Designing a minibinder for the flagellar protein FliS

The target is FliS from Caulobacterales: MTTTNARAFGAYAAARNLNQNPRDVLAAVHEELYRAIASAKSAHEAGALDQMCRHAARATQILMVLSTSLDFSSAGPDGAMLRRFYRSLLETITEASRRSIISPSYQKSLDLLQPFCKCLRGKE

The starting binder: MSDKNDFSFINRLIDVMLEQKQFLKEVKEDNGDKEYFLRVKKAVIKYISKAYKKALKKSDKEQKKILEYNYRKFIKDVTELDD

The predicted pose of the binder on its target:
Amino acid sequence: MTTTNARAFGAYAAARNLNQNPRDVLAAVHEELYRAIASAKSAHEAGALDQMCRHAARATQILMVLSTSLDFSSAGPDGAMLRRFYRSLLETITEASRRSIISPSYQKSLDLLQPFCKCLRGKE
Amino acid sequence: MSDKNDFSFINRLIDVMLEQKQFLKEVKEDNGDKEYFLRVKKAVIKYISKAYKKALKKSDKEQKKILEYNYRKFIKDVTELDD
């Protein structure tokens, strides 16, 4: 009845229509992205390729939504930099999951995302 | 409500199929390890098949036709990557 990964995307779109607090919705989406990358990393390390592919695909879908669906026009140069950041993560996760060896890029991506998650929740 | 026609879910799944086909092509081209490619391909087909089955349960007659066509094409295209 309640949310799964696909439903987190649906909740984000609905919140935009229902005038929910966009910062909280955006924070939840970034936290879900963080969890997807962390889960993909763990599954890859364990050789659980079914799970790795599912979590990596979820991460890339979130990143595509973030890079293409958000209106960055009011953010100016910061918006362009943020879009480039999401596309860079997308490329990084795709590259990390293409190879059988475990890439340090998974952890690097998590480290880059953590400040965004904290900032969106108003921590720091 | 996000969509009255509910075709957005269908289009999103089709987009995922296209993206995953491209991903598998890159895994094949990037790896000399055929075993990894075959394992990843199996994993992708498994989760796409699961998502497809869920989508069919929510779909009307028209939506099922679109989904079934795209899913069959996806499976055919992915299977042909072994060639």
């Amino acid at each position: 009845m309640t949310t799964t990964n696909a439903r987190a995307f649906g909740a984000y779109a609905a919140a935009r229509n229902l005038n929910q607090n966009p910062r909280d919705v955006l924070a939840a989406v970034h936290e879900e992205l963080y969890r997807a990358i962390a889960s993909a990393k763990s599954a890859h390390e364990a050789g659980a390729l079914d799970q790795m592919c599912r979590h990596a695909a979820r991460a890339t879908q979130i990143l595509m939504v973030l890079s293409t669906s958000l209106d960055f026009s009011s953010a100016g140069p910061d918006g362009a930099m943020l879009r480039r950041f999401y596309r860079s993560l997308l490329e990084t996760i795709t590259e990390a999951s293409r190879r059988s060896i475990i890439s340090p890029s998974y952890q690097k991506s998590l480290d880059l995302l953590q400040p965004f998650c904290k900032c969106l929740r108003g921590k720091e | 409500m996000s969509d009255k026609n509910d075709f957005s879910f269908i289009n999103r799944l089709i987009d995922v199929m296209l993206e995953q086909k491209q991903f598998l092509k890159e895994v094949k081209e990037d790896n000399g390890d055929k075993e990894y490619f075959l394992r990843v391909k199996k994993a992708v087909i498994k989760y796409i098949s699961k998502a497809y089955k869920k989508a069919l349960k929510k779909s009307d007659k028209e939506q099922k036709k679109i989904l079934e066509y795209n899913y069959r094409k996806f499976i055919k295209d992915v299977t042909e990557l072994d060639d």

Every structure and binding outcome here is a computed prediction, not an experimental measurement.

1. Q: Does changing binder aspartate 30 to lysine and tyrosine 47 to phenylalanine improve or worsen predicted binding? A: It improves it, and this variant becomes the baseline. Phe47, on the second helix, lies against target Cys53, Arg54 and Ala57, whereas tyrosine reached only Ala57. Lys30, on the first helix, trades salt bridges with target Arg98 and Arg99 for a like charge near Arg98. Broader ring packing may outweigh that cost, but neither substitution is isolated.

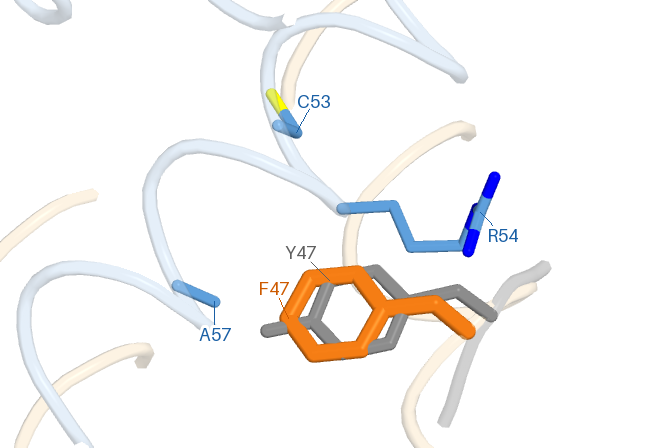
Tyrosine 47 to phenylalanine, with the old side chain gray, the new one orange, and target Cys53, Arg54 and Ala57 blue. The close-ups each come from a single predicted structure, whose polar contacts are dashed; the discussion ignores those that don't recur across predictions.

2. Q: What is the predicted effect of binder glutamate 26 to aspartate with tyrosine 36 to glutamate? A: Strongly unfavourable: no reliable binding pose emerges. Glu26 formed a salt bridge with target Arg98. Tyr36, on the second helix, nestled against target Leu49 and Arg98 through Ser100, hydrogen bonding to the backbone of Ser97 and Arg99. Losing that well-connected ring is a plausible cause, though both substitutions may contribute.

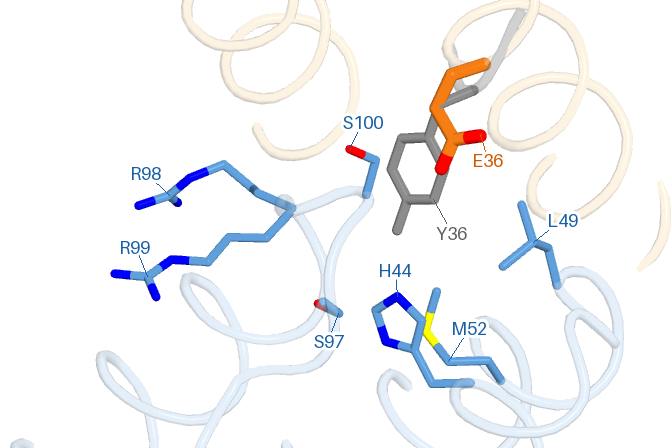
Tyrosine 36 to glutamate, overlaid on the earlier pose near target Leu49 and Ser97 through Ser100.

3. Q: In which direction does binder glutamate 26 to isoleucine push predicted binding? A: Sharply downward, leaving no dependable pose. Glu26, on the first helix, rested against target Arg98 and paired with its charge. A branched, nonpolar side chain may suit this exposed, charged neighbour poorly.

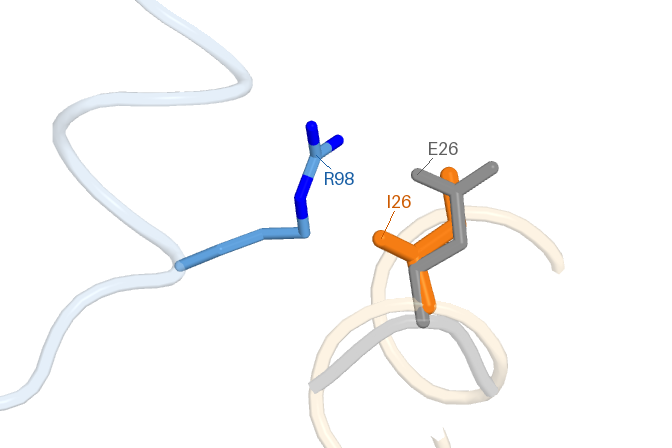
Glutamate 26 to isoleucine, overlaid on the earlier pose beside target Arg98.

4. Q: Does binder phenylalanine 23 to histidine, with arginine 39 to phenylalanine, help or hurt predicted binding? A: It hurts badly, and the binder's placement becomes uncertain. Phe23, on the first helix, lay against target Ser97 and Arg98, and histidine is smaller and more polar. Arg39 touched target Leu49 and donated a hydrogen bond to the Gly47 backbone, which phenylalanine's side chain cannot do. Either change could be responsible.

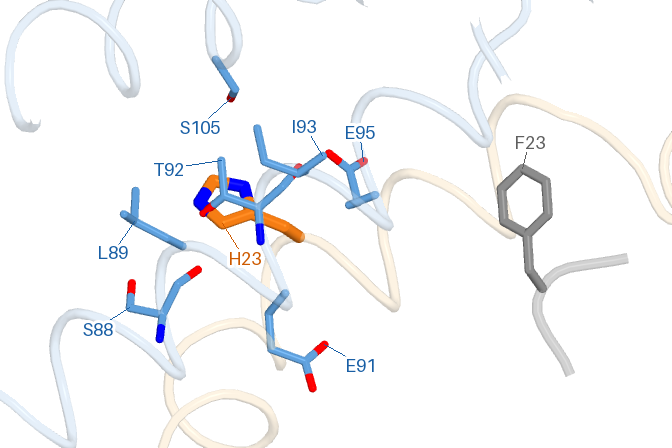
Phenylalanine 23 to histidine, overlaid on the earlier pose, with target residues including Leu89, Thr92 and Ile93.

5. Q: How would you characterise binder aspartate 33 to glutamine with alanine 43 to glutamate? A: Very unfavourable for predicted binding, with no convincing pose. Asp33, in a loop, only grazed target Ser100, but Ala43 sat against target Asp50 and Cys53. Glutamate there may both crowd the interface and repel Asp50, although it is not tested alone.

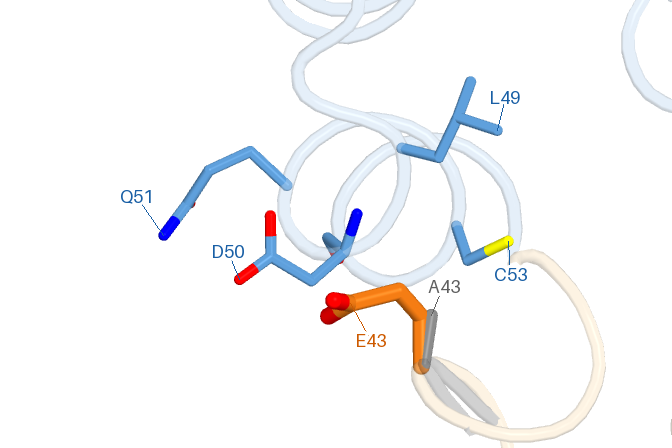
Alanine 43 to glutamate, overlaid on the earlier pose near target Leu49, Asp50, Gln51 and Cys53.

6. Q: Which way do binder glutamine 20 to asparagine and asparagine 31 to aspartate move predicted binding? A: Far downward, without a trustworthy pose. Gln20 just brushed target Ala57, while Asn31, in the loop after the first helix, hydrogen bonded to the backbone of target Arg98. Aspartate lacks the amide's hydrogen bond donor, a possible explanation that this pairing cannot confirm.

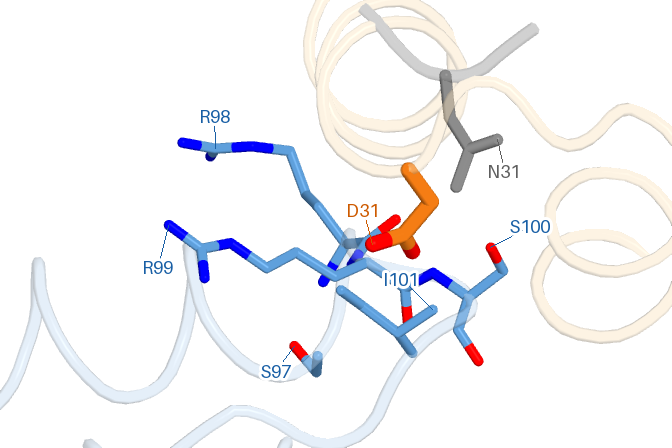
Asparagine 31 to aspartate, overlaid on the earlier pose beside target Ser97 through Ile101.

7. Q: Is predicted binding better or worse with binder arginine 39 to isoleucine and phenylalanine 47 to alanine? A: Much worse, and no clear pose remains. Isoleucine cannot supply arginine's hydrogen bond to target Gly47, and alanine removes the ring that covered target Cys53, Arg54 and Ala57. Two contact points on the second helix change at once, so their costs are inseparable.

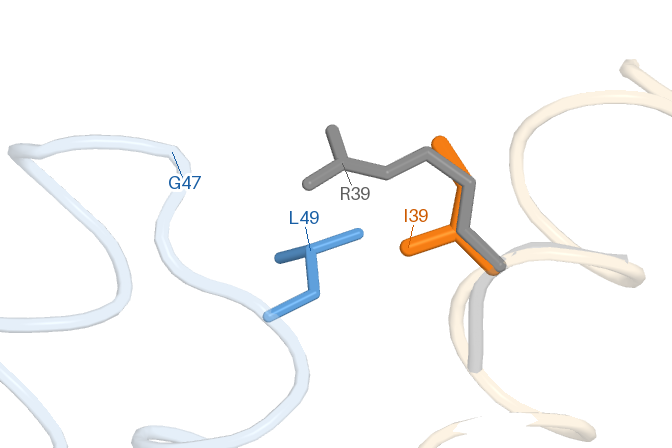
Arginine 39 to isoleucine, overlaid on the earlier pose near target Gly47 and Leu49.

8. Q: What effect does binder phenylalanine 47 to serine have on predicted binding? A: A severely unfavourable one, again without a reliable pose. Small, polar serine offers little surface to target Cys53, Arg54 and Ala57. This single substitution suggests that the ring's packing is important, and that its loss could account for the previous result too.

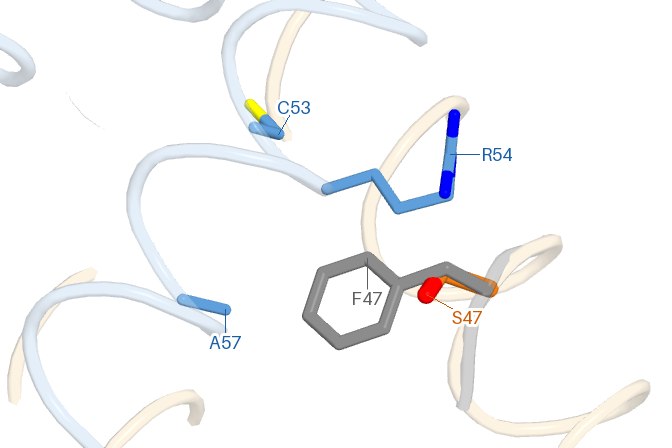
Phenylalanine 47 to serine, overlaid on the earlier pose beside target Cys53, Arg54 and Ala57.

9. Q: Where does binder alanine 51 to glutamate take predicted binding? A: Upward, giving a new baseline. Ala51, on the second helix, had no stable target contact, and Glu51 only skims target Arg54, perhaps adding mild charge attraction. Elsewhere, binder Asp33 gains a hydrogen bond to target Ser100, binder Ala43 meets target Leu49, and binder Lys46 meets target Asp50. Binder Glu19, Arg39 and Val40 lose their respective contacts with target Met64, Gly47 and Cys53. The benefit may therefore come from a shift across the interface.

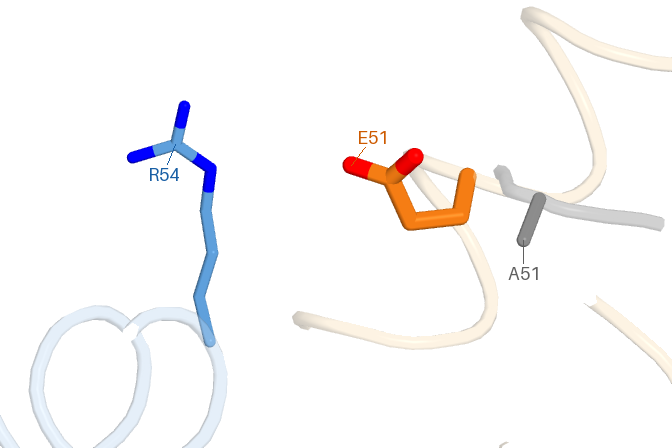
Alanine 51 to glutamate beside target Arg54.

10. Q: Does binder glutamate 19 to alanine, with phenylalanine 23 to leucine, strengthen or weaken predicted binding? A: It weakens it greatly, and the pose is uncertain. Glu19 made only glancing contact with target Thr60, Gln61 and Met64. Leucine keeps position 23 hydrophobic but lacks the flat face that lay against target Ser97 and Arg98. Either first-helix substitution could matter.

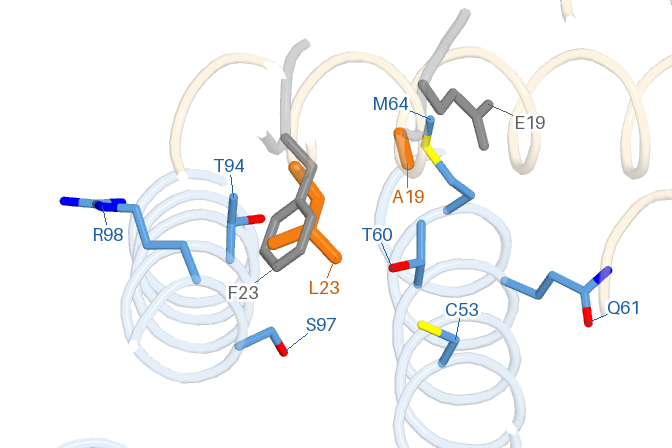
Phenylalanine 23 to leucine and glutamate 19 to alanine, with target residues including Thr60, Gln61, Ser97 and Arg98.

11. Q: What is the predicted consequence of binder phenylalanine 23 to tyrosine? A: Highly unfavourable: binding suffers. The ring still meets target Ser97 and Arg98, and adds a hydrogen bond to the Ser97 backbone. Binder Arg39 also regains its bond to target Gly47, but binder Asp33 loses its bond to target Ser100, and binder Val44 leaves target Cys53. Accommodating the hydroxyl may disturb the fit, though these contacts do not explain so large a drop.

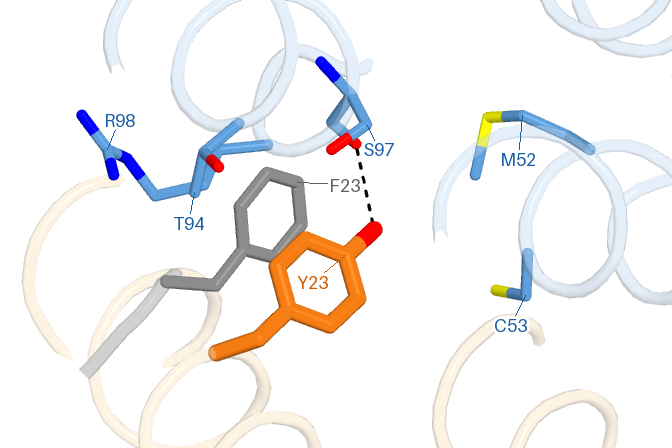
Phenylalanine 23 to tyrosine near target Met52, Cys53, Thr94, Ser97 and Arg98.

12. Q: In which direction do binder glutamate 19 to glutamine and glutamate 26 to serine push predicted binding? A: Upward, and both join the baseline. Neutral Gln19 settles against target Thr60, which glutamate only grazed. Ser26 gives up the salt bridge and lightly touches target Thr94 and Arg98, while binder Lys30 now rests against Arg98. Neither substitution can take sole credit, but the salt bridge appears dispensable here, so isoleucine's earlier cost may reflect its shape or nonpolar character.

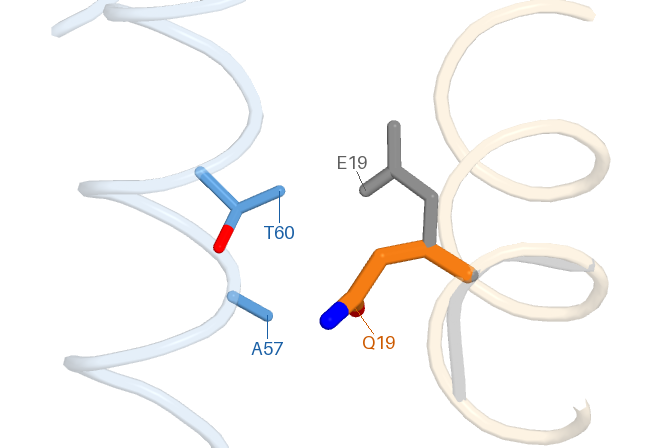
Glutamate 19 to glutamine near target Ala57 and Thr60, with the old binder overlaid on the new pose.

13. Q: Does binder lysine 53 to glutamate improve or worsen predicted binding? A: Neither; it looks neutral, and the baseline stands. This second-helix position makes no lasting target contact with either residue, which probably explains why reversing its charge matters so little.

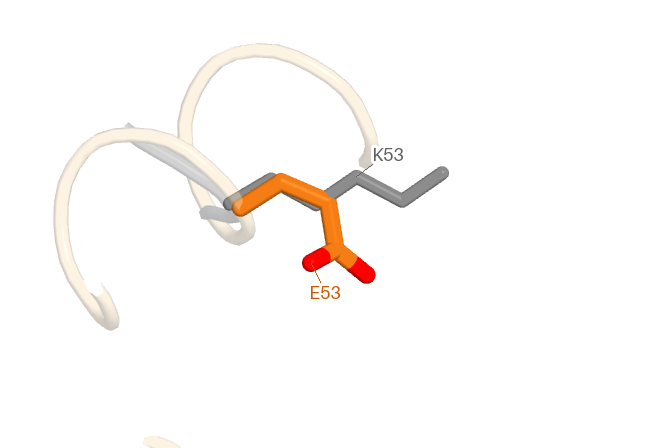
Lysine 53 to glutamate, with no target residue close enough to draw.

14. Q: How would you describe the effect of binder glycine 32 to aspartate with glutamate 68 to lysine? A: Neutral: predicted binding is about the same, and neither is kept. Position 32 is in a loop and position 68 on the third helix, and neither holds a target contact before or after.

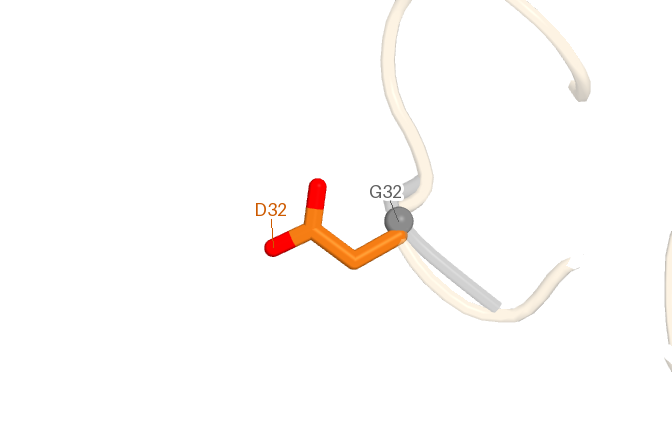
Glycine 32 to aspartate, with no target residue near enough to show.

15. Q: Which way does binder lysine 30 to isoleucine send predicted binding? A: Steeply downward. Isoleucine still touches target Arg98 and removes the like charge beside it, so the contacts do not explain the loss. Lysine's flexibility and polar tip may simply suit this end of the helix better.

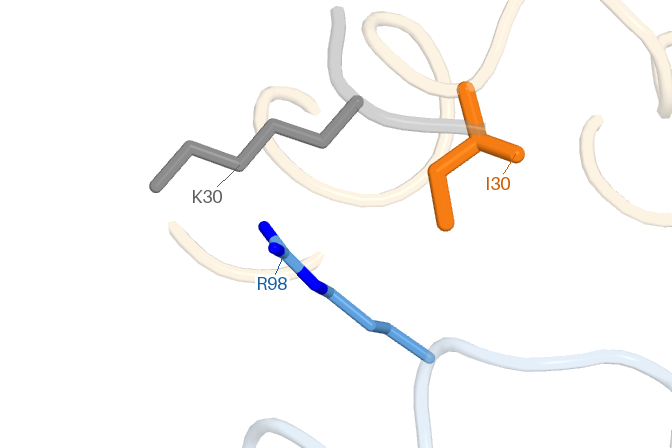
Lysine 30 to isoleucine beside target Arg98, with the old binder overlaid on the new pose.

16. Q: Does binder glutamine 19 to valine raise or lower predicted binding? A: It lowers it substantially. Both side chains lie against target Thr60, leaving no obvious explanation in the contacts. Valine is shorter, nonpolar and less comfortable in a helix, any of which might contribute.

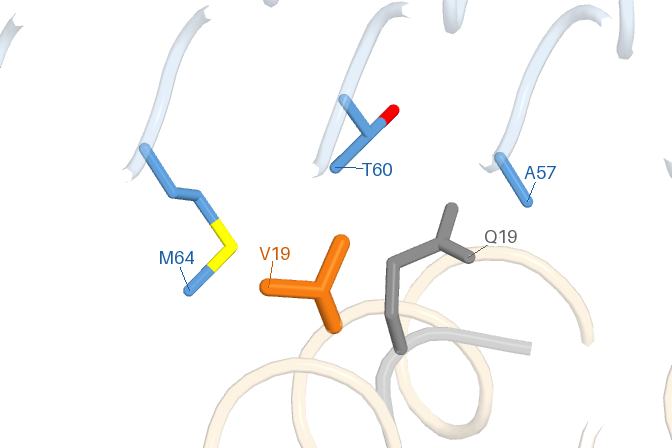
Glutamine 19 to valine near target Ala57, Thr60 and Met64.

The best design is variant 12, carrying Gln19, Ser26, Lys30, Phe47 and Glu51. It is predicted to bind far better than the starting binder, with a confidently modelled interface.

Its sequence is: MSDKNDFSFINRLIDVMLQQKQFLKSVKEKNGDKEYFLRVKKAVIKFISKEYKKALKKSDKEQKKILEYNYRKFIKDVTELDD

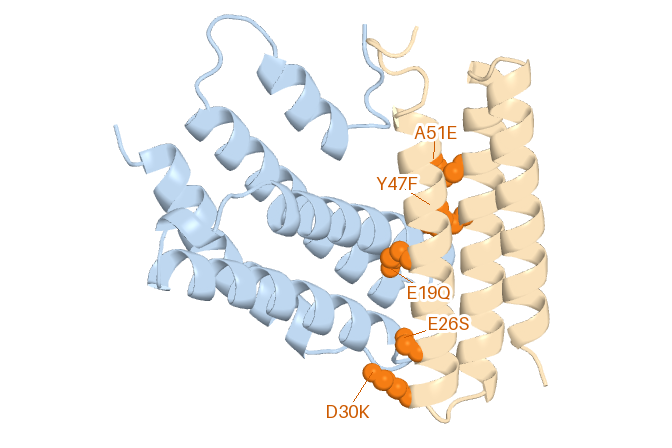
The final complex, with the target pale blue, the binder pale orange, and side chains that differ from the start as orange spheres.

Against FliS, the predictions favour aromatic rings on two patches. Around target Ser97 through Ser100, they favour binder Phe23 and Tyr36, supported by Val27's packing and Asn31's backbone hydrogen bond to target Arg98. Along target Leu49 through Ala57, they favour binder Phe47, with small Ala43, nonpolar Val44, Arg39 against target Leu49, and Lys46 paired with target Asp50. The support for Asn31, Tyr36, Arg39 and Ala43 comes from their contacts and from paired substitutions, while Val27, Val44 and Lys46 are never varied.

Around these anchors, the predictions favour polar binder residues: glutamine at 19, serine at 26, lysine at 30 and glutamate at 51. They argue against shrinking Phe47, adding a hydroxyl to Phe23, or placing branched hydrophobic residues at 19, 26 or 30. A salt bridge to target Arg98 appears optional, and the charge changes tried away from the interface offer no predicted gain.